Designing a nanobody against the PTS HPr component

The surface this nanobody covers is made of helical stretches and neighbouring loops, where a methionine, two valines and a tyrosine lie among polar and charged side chains. It belongs to a Eubacteriales protein annotated as PTS HPr component phosphorylation site. All structures and binding outcomes here are computed predictions, not experimental measurements.

Target sequence: MLKKTYLINLSNINDLQNFVNDLNNMVVSDVDAMVGRYTIDAKSVLGMMSICNKNITVGIHSCSSYDFQCFKNICEKYEVTE

Starting nanobody: QVQLQESGGGLVQAGGSLRLSCAASGSIFSTNNVGWYRQAPGKEREFVATISSGGSAVYADSVKGRFTISRDNAKNTVYLQMNSLKPEDTAVYYCAVIRLNYRAKTVEIYYWGQGTQVTVSS

Predicted structure:
Amino acid sequence: MLKKTYLINLSNINDLQNFVNDLNNMVVSDVDAMVGRYTIDAKSVLGMMSICNKNITVGIHSCSSYDFQCFKNICEKYEVTE
Amino acid sequence: QVQLQESGGGLVQAGGSLRLSCAASGSIFSTNNVGWYRQAPGKEREFVATISSGGSAVYADSVKGRFTISRDNAKNTVYLQMNSLKPEDTAVYYCAVIRLNYRAKTVEIYYWGQGTQVTVSS
């Protein structure tokens, strides 16, 4: 079950790679990336390469407060705000 | 045996700066995430910052924008630069080696340092 979601935009391949690498290096819980009706493993560079430069929703599954803090900080780097 | 040694603590006036260092034996920092935690009197130890083996950093909301964590793998040392210090930053600061257990989906502290006191006067 998703605990919290962020709307982000990874505007280029470098941002995408950094986002995926940060998740893999700092977050143990599963993270979903959602575009339209598709759900992608946010920790998979190959899966995420198809969604560069789009507004996407990412969500973390049930997690510790430490995991959530890491996820939040990583997402805020790319967060789309109104 | 891995030992962590913090240094750089002390007394400083509000608005001032301190730089904490955490040195370890061996290459433990090049392959592990490293964090700083703090404990004020009568409170639980709380998260301050962490840096991944690749150099990406995460901060608690209370210190974001004022503190910077960095690493120098050649010196096997992690730093915490603390700027714009406030009296509420007063605490014992601990360095910790963090291991991510992806199989169990848990975050583990492998080693704690001994702590260094930071006191911020008004």
């Amino acid at each position: 079950m998703l605990k919290k979601t962020y709307l982000i935009n990874l505007s280029n391949i470098n941002d995408l790679q950094n986002f995926v690498n940060d998740l893999n290096n700092m977050v143990v819980s599963d993270v979903d990336a959602m575009v339209g009706r598709y759900t992608i493993d946010a920790k998979s560079v190959l899966g995420m390469m198809s969604i560069c430069n789009k507004n996407i929703t990412v969500g973390i599954h049930s997690c510790s407060s430490y995991d959530f803090q890491c996820f939040k900080n990583i997402c805020e780097k790319y967060e789309v705000t109104e | 045996q891995v030992q962590l040694q913090e240094s750089g603590g002390g007394l400083v006036q509000a608005g001032g700066s301190l730089r904490l260092s955490c040195a370890a034996s061996g290459s433990i920092f090049s392959t592990n995430n490293v964090g700083w935690y703090r404990q004020a009197p009568g409170k639980e130890r709380e998260f301050v910052a962490t840096i991944s083996s690749g150099g990406s950093a995460v901060y608690a909301d209370s210190v974001k924008g004022r503190f910077t964590i960095s690493r120098d793998n050649a010196k096997n040392t992690v730093y915490l630069q603390m700027n714009s210090l406030k009296p509420e930053d007063t605490a014992v600061y601990y360095c910790a080696v963090i291991r991510l257990n992806y199989r169990a989906k848990t975050v583990e502290i492998y080693y704690w340092g001994q702590g260094t006191q930071v006191t911020v006067s008004s």

Residues are numbered sequentially along each chain, without an antibody numbering scheme. Substitutions are always in the binder, mostly in its binding loops, the CDRs. Each design is built on, and compared with, the best so far, called the current lead. At first this is the starting nanobody, which has no reliable modelled position on the target.

Design 1. S52L+S56N replaces two CDR2 serines, neither with known contacts, by larger side chains. The design ranks lower. Its position on the target is still uncertain, so no contact explains the drop.

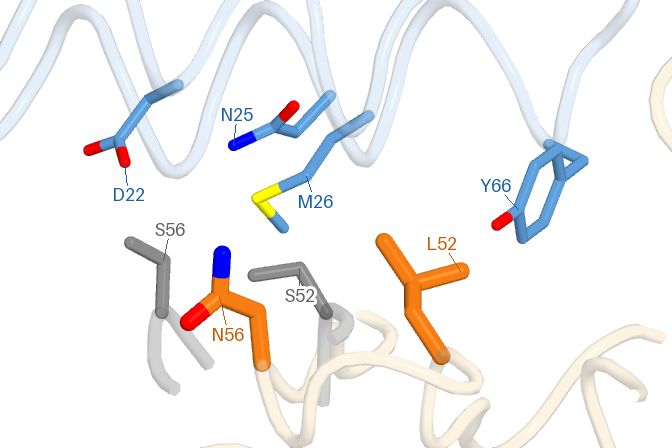
S52L+S56N near target Asp22, Asn25, Met26 and Tyr66, with old side chains in gray, new ones in orange and target residues in blue. Throughout, dashed lines are the polar contacts of just the one model drawn; the text follows the consensus of the predictions, so the two can differ.

Design 2. S56Q+V58P lengthens one CDR2 side chain and puts a proline two positions along, again with no contacts to go on. The calculation disfavors the pair, and no dependable complex emerges. Proline may constrain the backbone awkwardly, but its effect cannot be separated from the glutamine's.

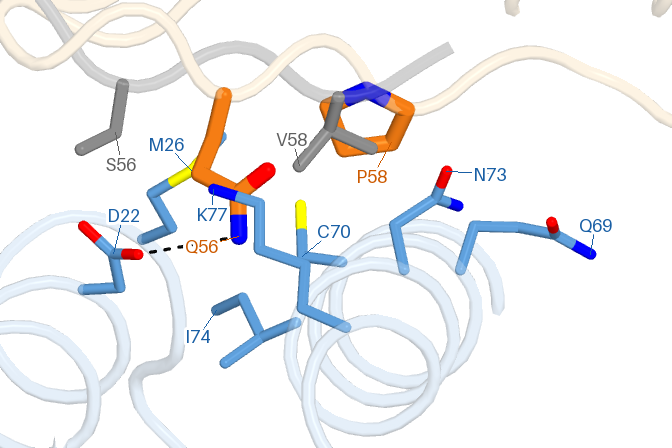
S56Q+V58P beside target Asp22, Met26, Gln69, Cys70 and Asn73.

Design 3. A57D+T106V adds a negative charge to CDR2 and swaps a hydroxyl for a methyl in CDR3. Neither original residue has an assigned partner. Predicted binding is essentially unchanged, and the binder's placement remains unresolved.

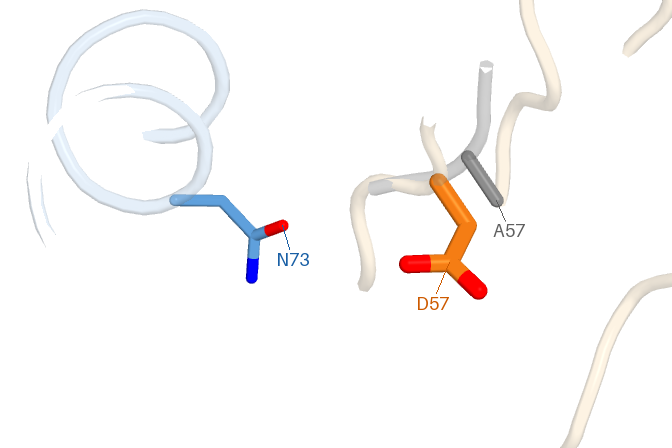
A57D with target Asn73.

Design 4. L100Q+K105I makes one CDR3 position polar and another hydrophobic, at sites whose contacts are still unknown. Predicted binding is weaker. Without a trustworthy model of the complex, either substitution could be responsible.

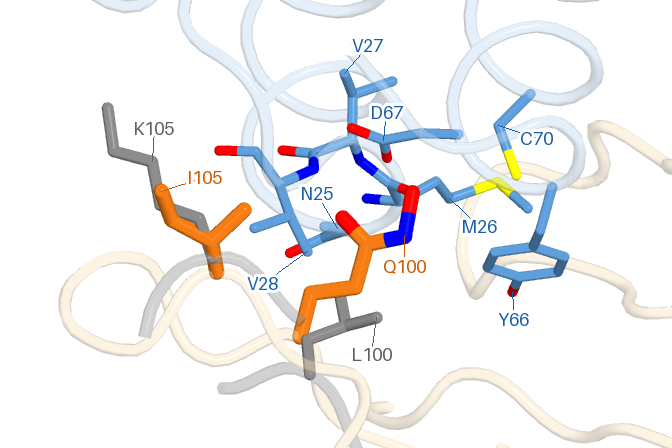
L100Q+K105I near target Met26, Val27, Val28 and Tyr66.

Design 5. L100V alone shortens the same leucine, which has no established partner, while keeping it hydrophobic. This design ranks lower and has no reliable placement. Since both glutamine and valine appear in disfavored designs, the position may need leucine's reach as well as its nonpolar character.

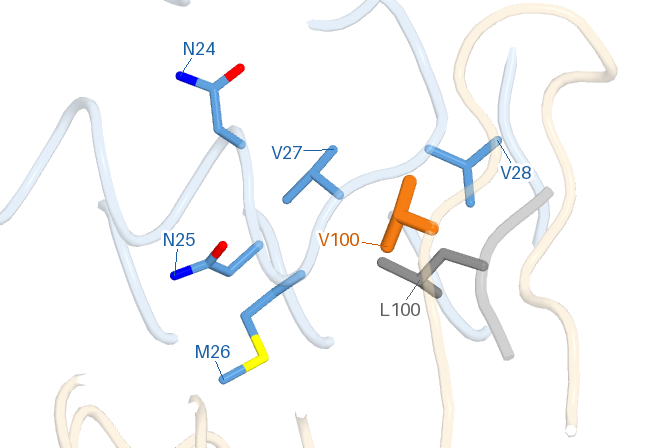
L100V beside target Asn25, Met26, Val27 and Val28.

Design 6. T50S+S56T removes a methyl group from one CDR2 residue and adds one to another, neither with defined contacts so far. The ranking holds about level, so the starting nanobody remains the current lead. The model does now settle on the target, however. Binder Ser50 hydrogen-bonds to and rests against target Tyr66, while binder Thr56 hydrogen-bonds to target Asp22 and packs against Asp22 and Met26.

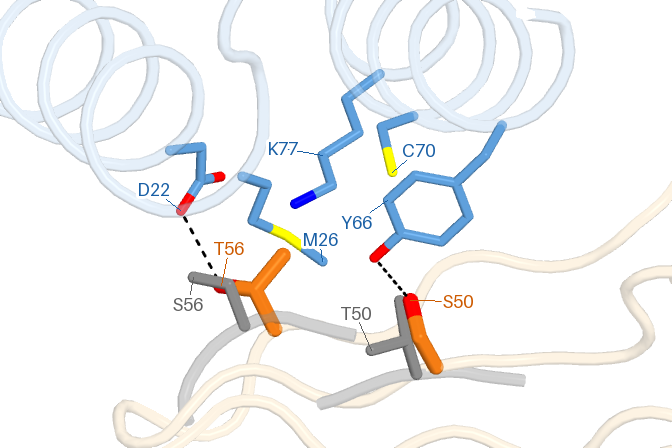
T50S+S56T with target Asp22, Met26 and Tyr66.

Design 7. S56T+N101D combines the same threonine with an aspartate in CDR3, replacing residues with no assigned contacts in the current lead. Predicted binding is stronger, and both substitutions are carried forward. Binder Thr56 again hydrogen-bonds to target Asp22 and packs against Asp22 and Met26, whereas binder Asp101 only grazes target Val28. Threonine plausibly suits this spot by offering a hydroxyl to the acid and a methyl to the methionine. It is common to both designs that have settled on the target, but is never tested alone, so the gain belongs to the pair.

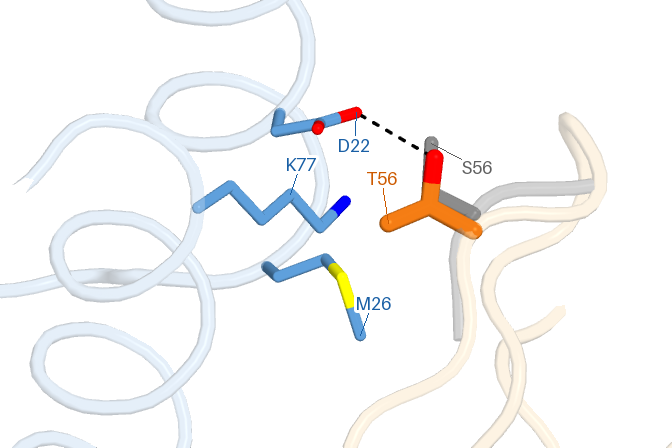
S56T with target Asp22, Met26 and Lys77.

Design 8. V107Q changes a CDR3 valine that nestles against target Val28 and Tyr66. The calculation disfavors it, and the binder loses its well-defined position. A longer, polar amide is probably a poor substitute for a compact hydrocarbon against these largely nonpolar neighbours.

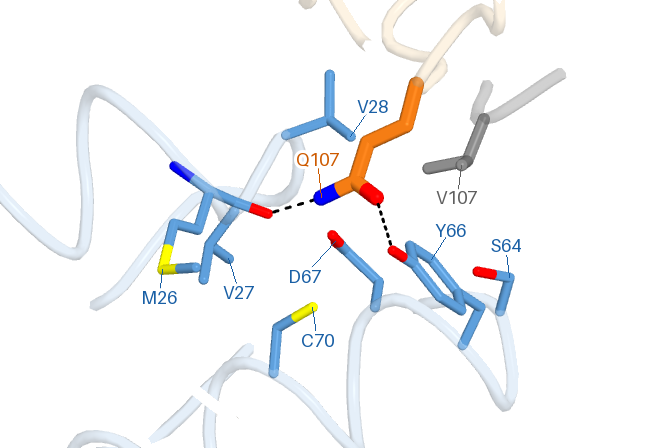
V107Q near target Met26, Val28 and Tyr66.

Design 9. L100V+Y102F trims two CDR3 side chains. Binder Leu100 lies against target Met26 and Val28, and binder Tyr102 touches Val28 while hydrogen-bonding to the backbone of target Asn24. Predicted binding is much weaker, with no dependable complex. Valine may fall short of the hydrophobic patch, consistent with design 5, and phenylalanine lacks the hydroxyl for the hydrogen bond. How the loss divides between them is unknown.

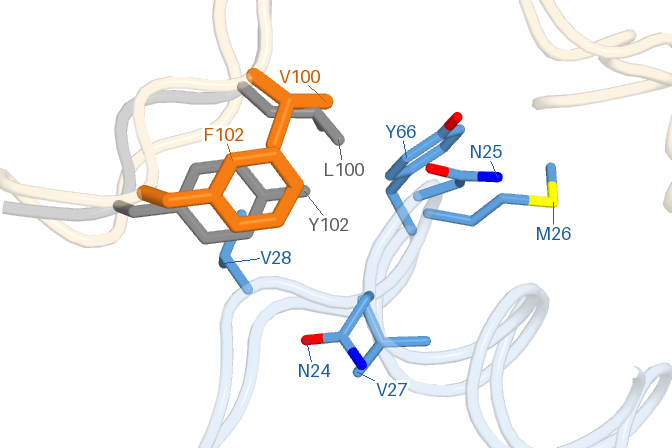
L100V+Y102F beside target Asn24, Met26 and Val28.

Design 10. T56H+V107Y puts rings in place of two small, branched side chains. Binder Thr56 contacts target Asp22 and Met26, and binder Val107 contacts target Val28 and Tyr66. The design ranks far lower and can no longer be placed reliably. Crowding at either site is a plausible cause, and would fit the earlier results with larger residues at both positions.

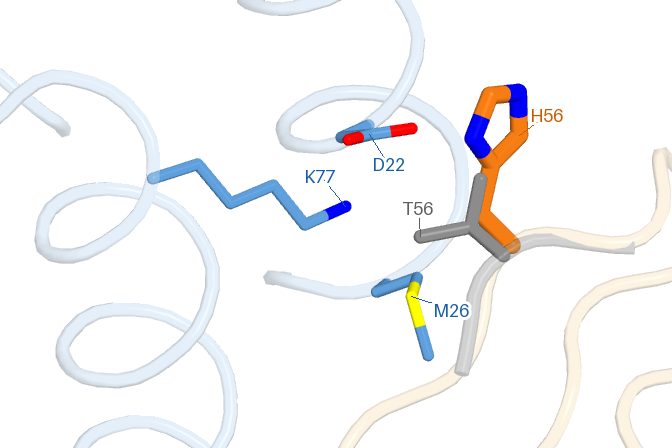
T56H with target Asp22, Met26 and Lys77.

Design 11. Y59P+Y102H replaces two binder tyrosines. Tyr59 in CDR2 hydrogen-bonds through its backbone to target Asn73, while Tyr102 bonds to the backbone of target Asn24 and packs against Val28. The pair is favored by the calculation and becomes the current lead. His102 preserves both contacts, probably because histidine, unlike phenylalanine, offers a ring with a hydrogen-bonding group. Pro59 only brushes target Gln69 and Asn73, but the binder's framework gains contacts: Phe47 meets Gln69, and Lys64 hydrogen-bonds to Asn73. A small shift in how the binder sits may explain the gain, though neither substitution is isolated.

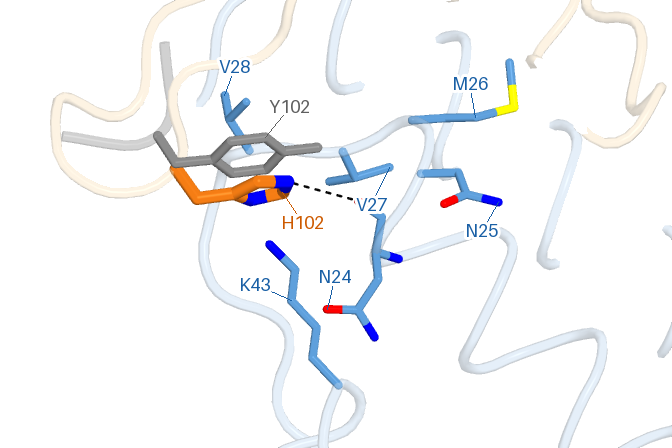
Y102H near target Asn24, Val28 and Lys43.

Design 12. S53R+G54N enlarges two CDR2 residues that make no lasting contact with the target. Predicted binding is about the same, and the pair is not kept. Both new side chains merely skim target Asn25, which suggests that they sit at the rim of the interface with little to grip.

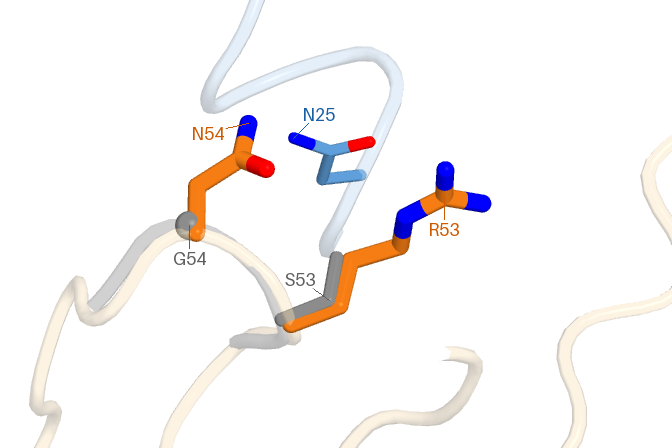
S53R+G54N with target Asn25.

Design 13. V34M lengthens a CDR1 residue that has no persistent target contact. The design ranks higher, and the methionine is carried forward. Met34 also stays clear of the target, although binder Asp61 now packs against target Gln69. Position 34 usually points into a nanobody's core, so altered internal packing may adjust the binding face. The contacts alone do not establish the cause.

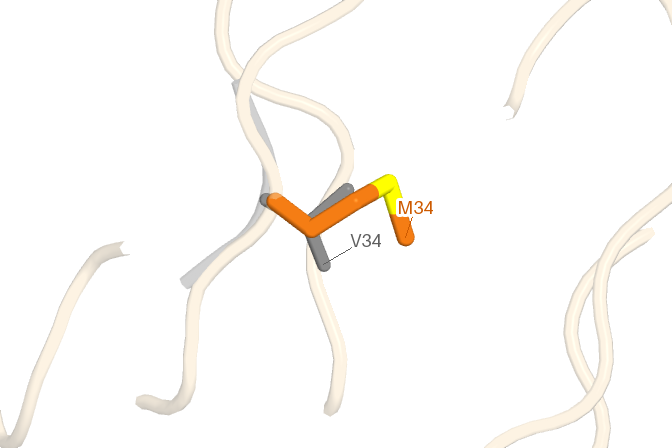
V34M, with no target residue close enough to be drawn.

Design 14. S52M+K105V alters binder Ser52, which sits against target Met26, and binder Lys105, which touches target Val28 and forms a salt bridge with Asp30. The calculation strongly disfavors the design and finds no convincing placement. Methionine may overfill the space at 52, and valine cannot form the salt bridge. Designs 1 and 4 also rank lower with larger or uncharged residues at these respective positions, but every such test involves a second substitution.

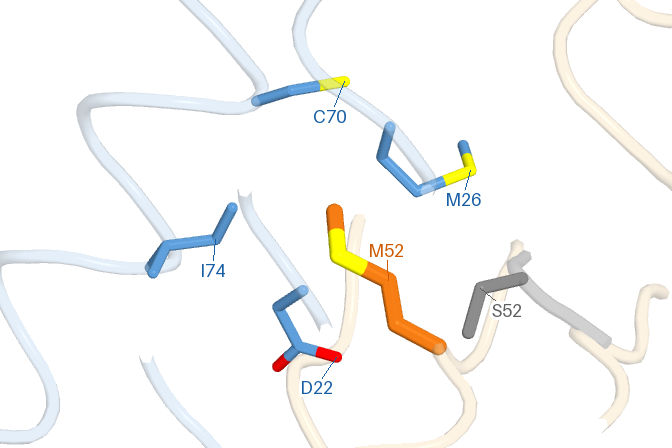
S52M beside target Asp22, Met26 and Cys70.

Design 15. V58A+Y110D shrinks binder Val58, which packs against target Met26, Gln69, Cys70 and Asn73, and adds an acid at CDR3 position 110, where tyrosine makes no regular contact. Predicted binding is stronger, making this the current lead. Ala58 keeps only Cys70 and Asn73 as partners, and Asp110 stays off the target. Elsewhere in the binder, the Pro59 backbone hydrogen-bonds to target Asn73, Asp61 trades packing against Gln69 for a hydrogen bond, and Ile98 reaches Tyr66, while His102 loses some packing against Asn24. The smaller alanine may let the binder settle closer to the helix, although Asp110 could also contribute indirectly.

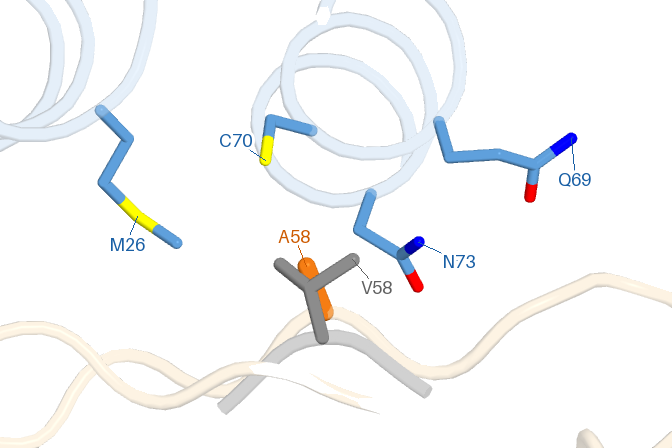
V58A with target Met26, Gln69, Cys70 and Asn73.

Design 16. G54N, this time alone, gives a side chain to a binder glycine with no consistent target contact. The ranking hardly moves, and the current lead stays. Asn54 makes only glancing contact with target Asn25, as in design 12, so the position appears to tolerate asparagine without benefiting from it.

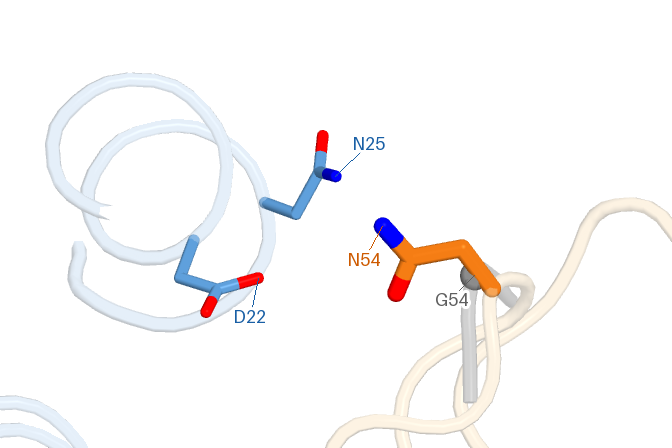
G54N near target Asp22 and Asn25.

Design 17. T50N replaces the binder threonine that both hydrogen-bonds to and packs against target Tyr66. Predicted binding is weaker, and threonine is retained. Asn50 preserves both interactions, but binder Ile98 loses its contact with Tyr66. The larger amide may disturb the fit around the ring, whereas the smaller serine appears tolerated in design 6.

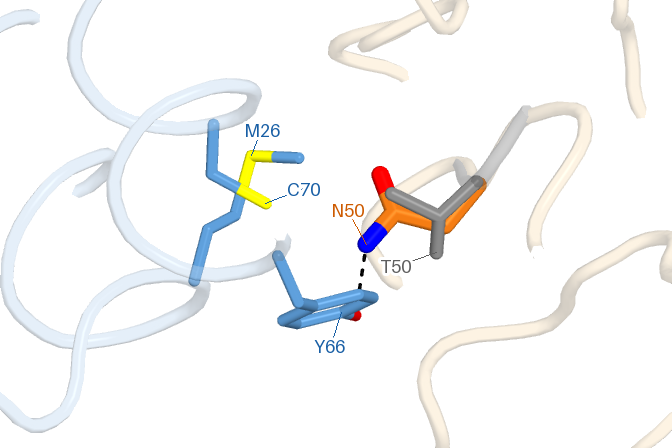
T50N with target Met26, Tyr66 and Cys70.

The best design overall is design 15, which carries V34M+S56T+V58A+Y59P+N101D+Y102H+Y110D. Its predicted binding is far stronger than the starting nanobody's, although confidence in the modelled interface is only moderate.

Final nanobody: QVQLQESGGGLVQAGGSLRLSCAASGSIFSTNNMGWYRQAPGKEREFVATISSGGTAAPADSVKGRFTISRDNAKNTVYLQMNSLKPEDTAVYYCAVIRLDHRAKTVEIDYWGQGTQVTVSS

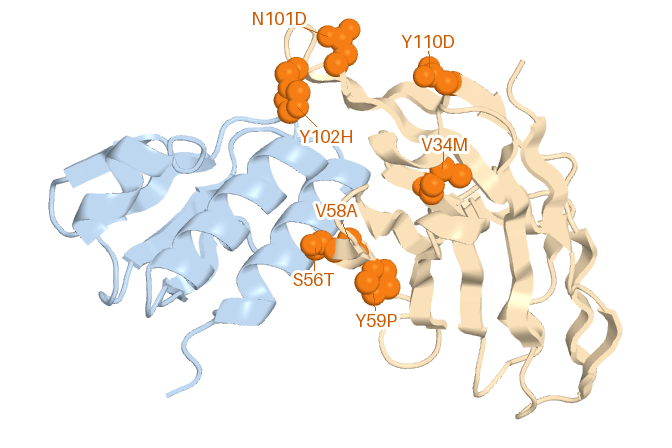
The whole final complex, with the target in pale blue, the binder in pale orange and side chains that differ from the start as orange spheres.

Against this target, the predictions favor close-fitting coverage of the nonpolar patch formed by Met26, Val28 and Tyr66. The binder supplies leucine at 100 for Met26 and Val28, compact valine at 107 for Val28 and Tyr66, and Phe47 and Ile98 for further packing on Tyr66. Small residues suit the CDR2 side: threonine at 50 bonding to Tyr66, serine at 52 against Met26, threonine at 56 bridging Asp22 and Met26, and alanine at 58 against Cys70 and Asn73.

Around this patch, the models favor matched polar partners. A hydrogen-bonding ring at binder position 102 and the binder's Asn33 engage the target backbone at Asn24 and Asn25, respectively. Binder Lys105 pairs with target Asp30. Along the helix, binder Asp61 engages target Gln69 and Lys72, binder Lys64 engages Asn73 and Glu76, and the backbone of binder Pro59 also bonds to Asn73. Away from the interface, methionine is favored at binder position 34.

The clearest substitutions to avoid, each disfavored by the calculation on its own, are valine at 100, glutamine at 107 and asparagine at 50. Paired substitutions also argue, less firmly, against bulky side chains at 52, 56 and 107, removing the hydrogen-bonding group at 102, and losing the positive charge at 105. The larger side chains tried at 53 and 54 bring no predicted benefit.